Substitutions in a minibinder against SH3 domain-binding protein 5

The target is SH3 domain-binding protein 5: MESSERGQRSEEDPEYEDEEVDPRIQGELEKLNQSTDDINRCETELEDARQKFRSVLVEATVKLDELVKKIGKAVEESKPYWEARRLARQIHTEI

The starting minibinder is: MRTRRIRRLIEERKARIKRAKRQQKKLIKKAAKELARLFEKIPEYFPDGDEEIDEAIKKLEKFM

The two are predicted to dock like this:
Amino acid sequence: MESSERGQRSEEDPEYEDEEVDPRIQGELEKLNQSTDDINRCETELEDARQKFRSVLVEATVKLDELVKKIGKAVEESKPYWEARRLARQIHTEI
Amino acid sequence: MRTRRIRRLIEERKARIKRAKRQQKKLIKKAAKELARLFEKIPEYFPDGDEEIDEAIKKLEKFM
């Protein structure tokens, strides 16, 4: 009697048990799935590129710090030194 | 569920991500160029130069 909710019958021959057999629906689901995977991959690539460049920015500021230790405070009178530190911090925030 | 609307939203998000990727690449390239230029000027104030600054410039050049 549980099948009674199915009041109709022959319409449910065995071939209808498989919704994924409908080629139009299955094709659309596969396209949707592929598009979602592409989006996730692109977002991962975007984040990876961002982190790789941030690592280079951090290394650059470490080199500036080492320069101050090697040569002393005279380097801090250099305009390009301060512009480089400011730019690296700004880009690290913007990316 | 409305497949057409969902597909439209996904395509819009794909387009947005593609634009963001292009904009990020441009920003990184410009930033690498400007930083490398500034780093090249620092040794001019100190005639002995610095190997580690040269290394930083080379790493930045990979993004230009």
């Amino acid at each position: 009697m549980e099948s009674s909710e199915r009041g109709q019958r022959s319409e449910e021959d065995p071939e209808y048990e498989d919704e994924e057999v409908d080629p139009r629906i299955q094709g659309e689901l596969e396209k949707l799935n592929q598009s979602t995977d592409d989006i996730n991959r692109c977002e991962t690539e975007l984040e990876d590129a961002r982190q790789k460049f941030r690592s280079v920015l951090v290394e650059a500021t470490v080199k500036l710090d080492e320069l101050v230790k090697k040569i002393g405070k005279a380097v801090e009178e250099s305009k390009p030194y301060w512009e480089a530190r400011r730019l690296a911090r700004q880009i690290h925030t913007e990316i | 569920m409305r497949t057409r609307r969902i597909r439209r939203l996904i395509e819009e998000r794909k387009a947005r991500i593609k634009r963001a990727k292009r904009q990020q690449k441009k920003l990184i390239k410009k930033a690498a160029k400007e930083l490398a230029r500034l780093f090249e000027k620092i040794p001019e104030y100190f005639p002995d130069g610095d190997e580690e600054i040269d290394e930083a410039i080379k790493k930045l050049e990979k993004f230009m």

All structures and binding effects described here are predictions, not measurements.

The first mutant changes the binder's E to R at position 34 and Y to E at position 45, both in helix 1. It is predicted to stabilize the complex greatly and becomes the baseline for further substitutions. R34 rests against target L87, which the shorter glutamate only grazes. E45 stays against target P80 and adds a hydrogen bond to target S78. Either substitution could account for the gain.

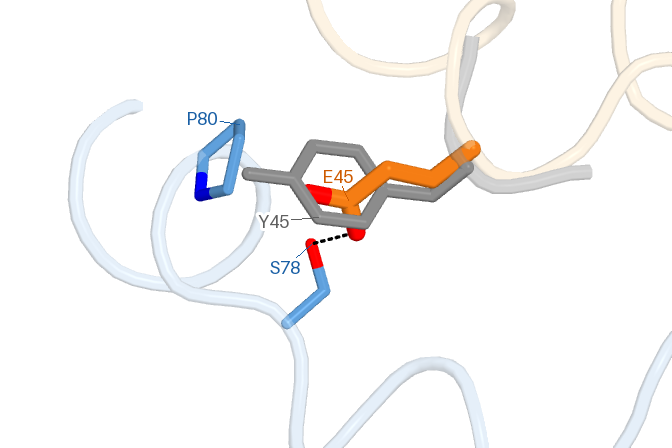
Y to E at position 45 beside target S78 and P80, with the old side chain gray, the new one orange and target residues blue. Only one of the repeated predictions is pictured each time, with dashes for its possible hydrogen bonds; a bond that most other predictions lack is treated as absent in the text.

Changing K to A at position 21 and Q to V at position 24 is predicted to weaken binding. Both still touch target L46, but the salt bridge to target E45 and the hydrogen bond to the L46 backbone disappear. Nonpolar contact apparently cannot replace them.

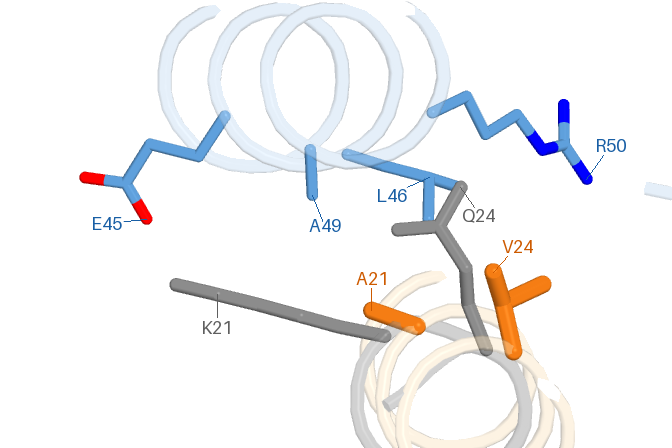
K to A at position 21 and Q to V at position 24, near target E45, L46 and R50.

A to R at position 31 with L to M at position 35 is predicted to be deleterious. Both keep their hydrophobic partners, including target F53 and L87 respectively, and R31 adds a salt bridge to target E94. These contacts do not explain the decline.

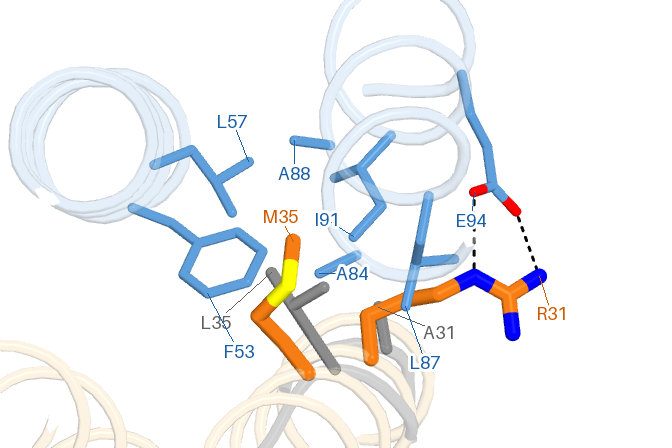
A to R at position 31 and L to M at position 35, near target F53, L87 and E94.

With A to M at both positions 31 and 32, the mutant is far inferior by the score. It cannot be placed reliably on the target. Both alanines lie against target F53, where there may be little room for two longer side chains.

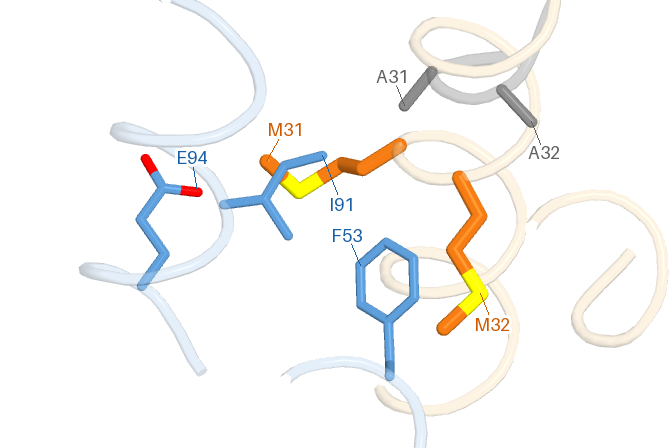
A to M at positions 31 and 32, near target F53, I91 and E94.

Combining R to V at position 13 with I to D at position 53 is predicted to destabilize the complex greatly, leaving its geometry uncertain. Valine cannot keep arginine's salt bridge to target E43, and aspartate would put a probably unfavorable charge on helix 2 near target L64 and L67.

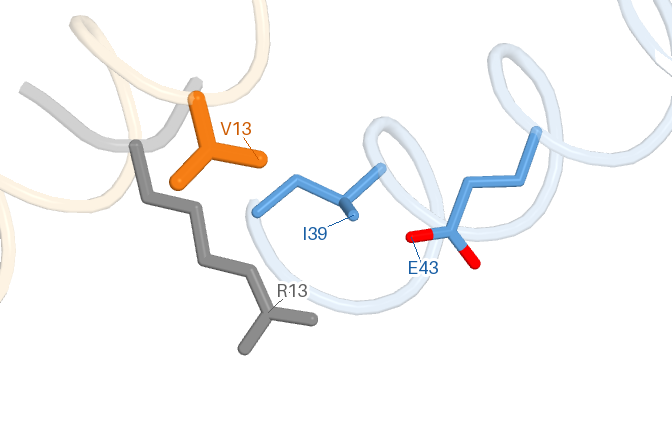
R to V at position 13, near target I39 and E43.

The next mutant carries E to M at position 11, E to W at position 45, D to Y at position 48 and K to A at position 59. It is predicted to weaken binding sharply, and no dependable arrangement emerges. The replaced residues make polar contacts with target S35, S78, K70 and E59, respectively, so several losses may add up.

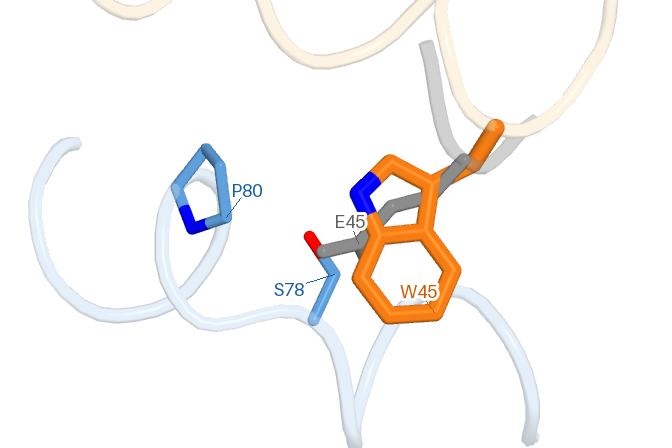
E to W at position 45, near target S78 and P80.

K to R at position 21 with L to M at position 35 is inferior by the score. R21 preserves the salt bridge to target E45, while M35 trades target A84 for I91. Methionine again accompanies a decline, suggesting that branched leucine fits better, though neither mutant isolates it.

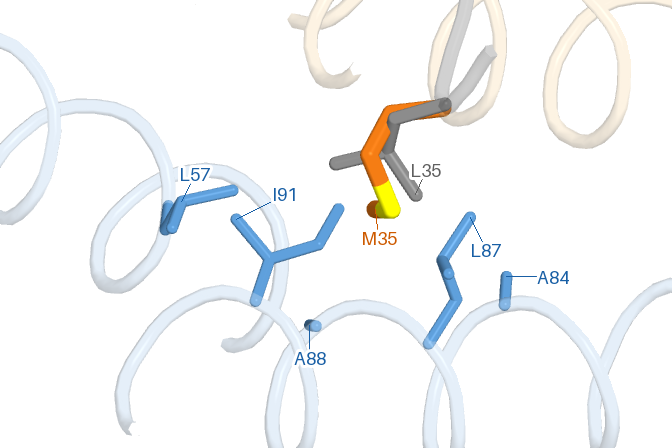
L to M at position 35, near target A84, L87, A88 and I91.

Substituting I to A at position 10 and R to P at position 13 is predicted to be neutral, so the baseline stays. A10 still touches target L32, but P13 loses the salt bridge to target E43 and most contact with I39. New contacts from binder T3 and I6 to target E28 may compensate.

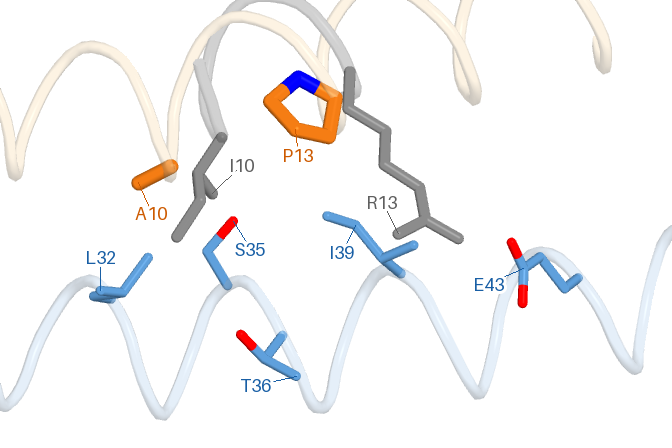
I to A at position 10 and R to P at position 13, near target L32, I39 and E43.

A to W at position 20 together with E to K at position 52 is predicted to be strongly deleterious. W20 increases contact with target L46, although binder Q24 loses its hydrogen bond there. K52 gives up a salt bridge to target K70 and sits near target K63, making charge repulsion a likely contributor.

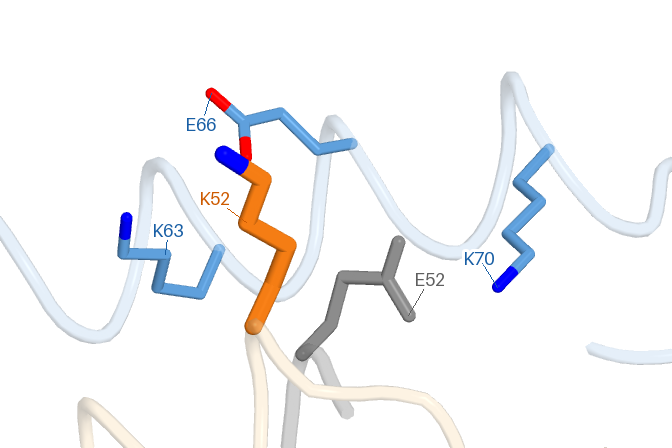
E to K at position 52, near target K63, E66 and K70.

A mutant with L to V at position 38 and G to F at position 49 is about level by the score and is not kept. The shorter V38 loses target L87, while F49 reaches target E66, L67 and K70 from a position that previously makes little contact. Gain and loss may cancel.

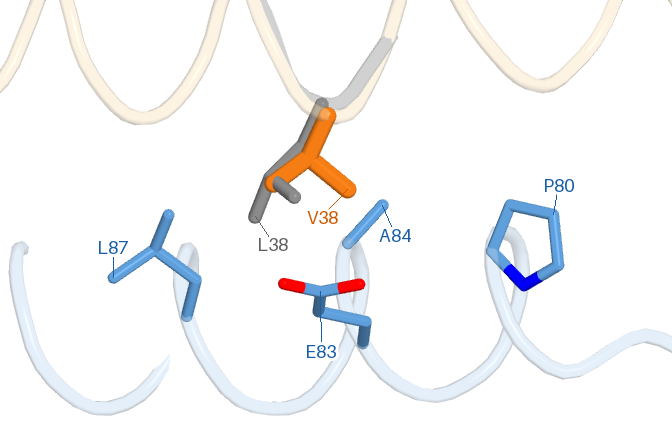
L to V at position 38, near target E83, A84 and L87.

Changing E to P at position 11 and L to E at position 60 is predicted to destabilize the complex severely. The binder shifts, losing a hydrogen bond to target S35 and hydrophobic contact with target V56. Proline may distort helix 1, and glutamate is probably a poor partner for valine.

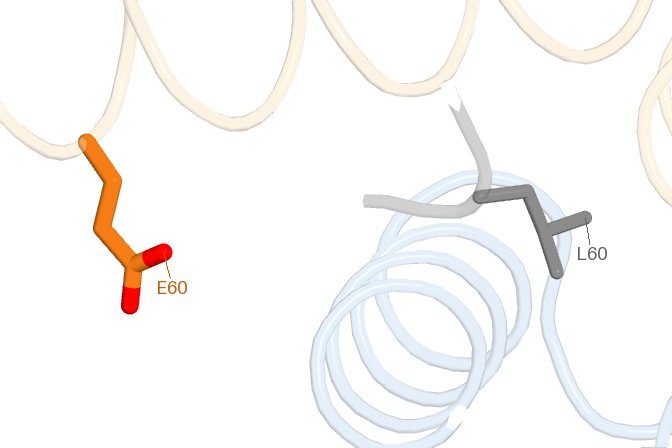
L to E at position 60, with the old binder superimposed on the new pose.

I to M at position 28 plus I to W at position 42 is far inferior by the score, with no trustworthy placement. In the baseline, I28 meets target F53 and I42 meets target P80 and Y81, where tryptophan may be too bulky.

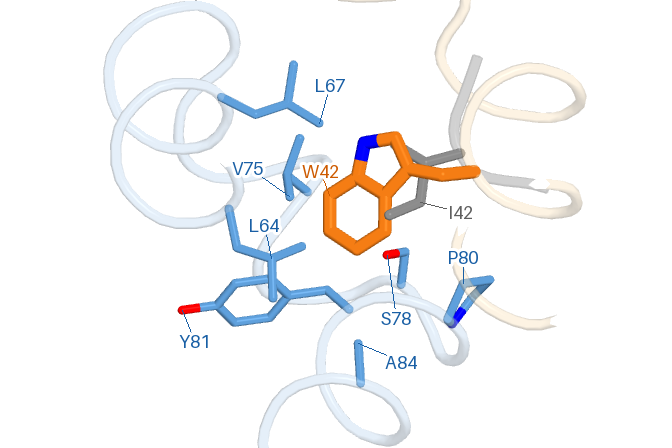
I to W at position 42, near target P80, Y81 and A84.

Another mutant combines Q to D at position 24, L to M at position 35, L to P at position 38 and E to D at position 55. It is predicted to weaken binding greatly, and its contacts are uncertain. Among other possible causes, proline could disrupt the helix where L38 covers target E83, A84 and L87.

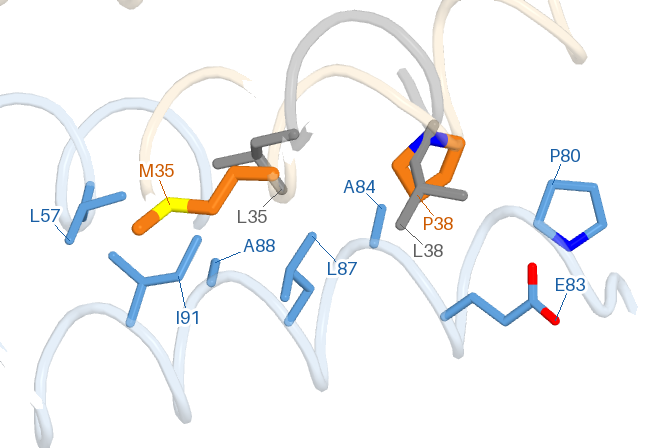
L to M at position 35 and L to P at position 38, overlaid on the baseline pose near target E83, A84 and L87.

Next come R to S at position 5, Q to R at position 23, I to L at position 28 and E to P at position 55. Together they are predicted to be beneficial, and this mutant becomes the baseline. L28 keeps target F53 and adds I95, plausibly extending the hydrophobic patch. Positions 5 and 23 make no lasting contact before or after, and P55 gives up a salt bridge to target K63. No single substitution can be credited.

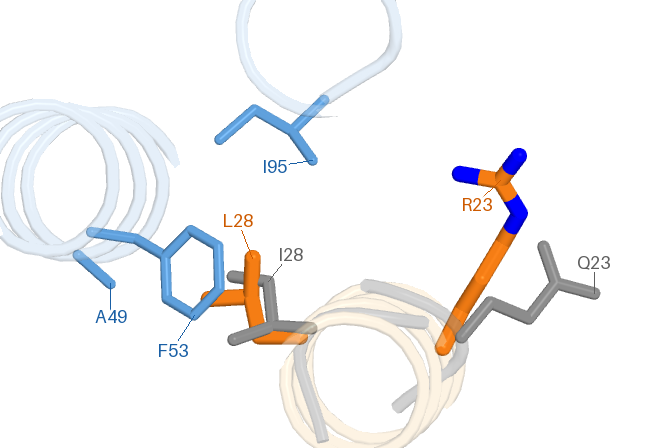
I to L at position 28 and Q to R at position 23, with target A49, F53 and I95.

The combination of L to P at position 27, A to E at position 32, R to M at position 34 and I to M at position 53 is predicted to be highly deleterious. No reliable complex results. Proline may bend the helix facing target I95, while glutamate would bring charge and bulk against target F53.

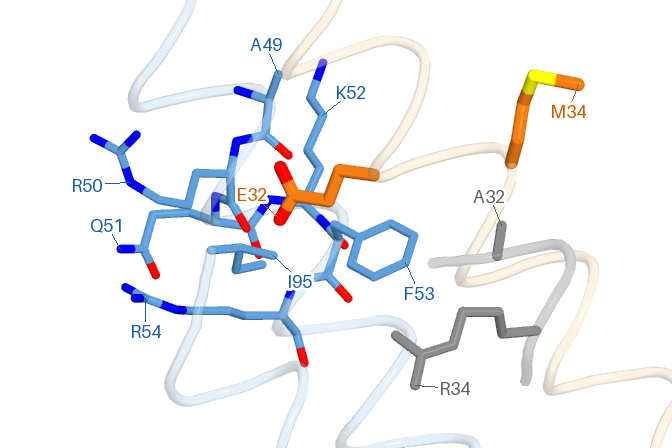
A to E at position 32 and R to M at position 34, overlaid on the baseline pose with target R50, F53 and I95.

T to F at position 3 with F to W at position 46 is predicted to destabilize the complex greatly. F3 exchanges target E28 for I25 and L29, and nearby binder I6 and L9 lose contacts. In the binder's loop, W46 retains target I71, A74, V75 and S78. The contacts do not clearly explain so large a decline.

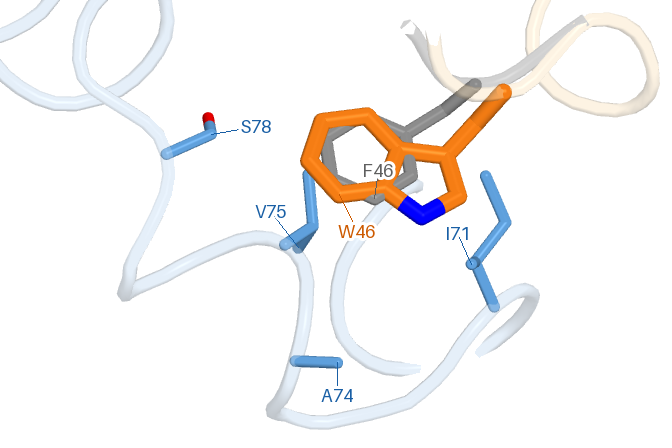
F to W at position 46, near target I71, A74, V75 and S78.

With R to H at position 7, I to M at position 42, I to V at position 53 and F to L at position 63, the mutant is far inferior by the score. Its placement is unresolved. Histidine probably loses arginine's salt bridge to target E28, and the other substitutions may loosen the fit against target P80, L67 and F53.

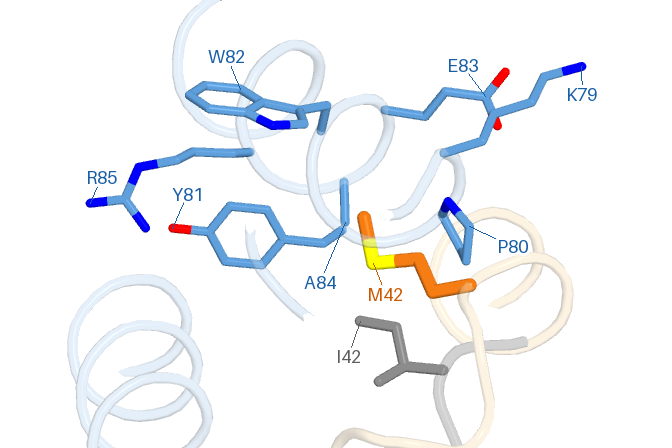
I to M at position 42, overlaid on the baseline pose near target P80, Y81 and A84.

The best design carries S5, R23, L28, R34, E45 and P55, and is far superior to the start by the score: MRTRSIRRLIEERKARIKRAKRRQKKLLKKAAKRLARLFEKIPEEFPDGDEEIDPAIKKLEKFM

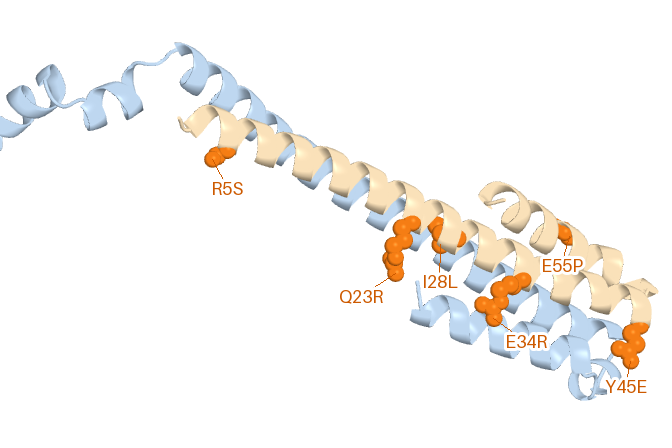
The final complex, with the target pale blue, the binder pale orange and side chains that differ from the start as orange spheres.

The predictions favor a long, closely fitted hydrophobic face, although every preference is inferred from combined substitutions. Binder L28, small A31 and A32, and nonpolar L60 and F63 surround target F53. Binder L35, L38 and the long side chain of R34 cover target L87. Binder I42 meets target P80, I53 meets target L67, and the aromatic F39 and F46 lie against target L64 and V75, respectively.

Around this face, the predictions favor complementary polar groups: basic binder residues at 7 and 21 for target E28 and E45, glutamine at 24 for the backbone of target L46, glutamate at 45 near target S78 and P80, and an acid at 52 for target K70. They argue against added bulk at binder positions 31, 32, 42 and 46, methionine at 35, acids at 32, 53 and 60, and lysine at 52. Proline appears tolerated at 13 and 55, but is best avoided at 27 and 38, where helix 1 lies against the target's hydrophobic surface.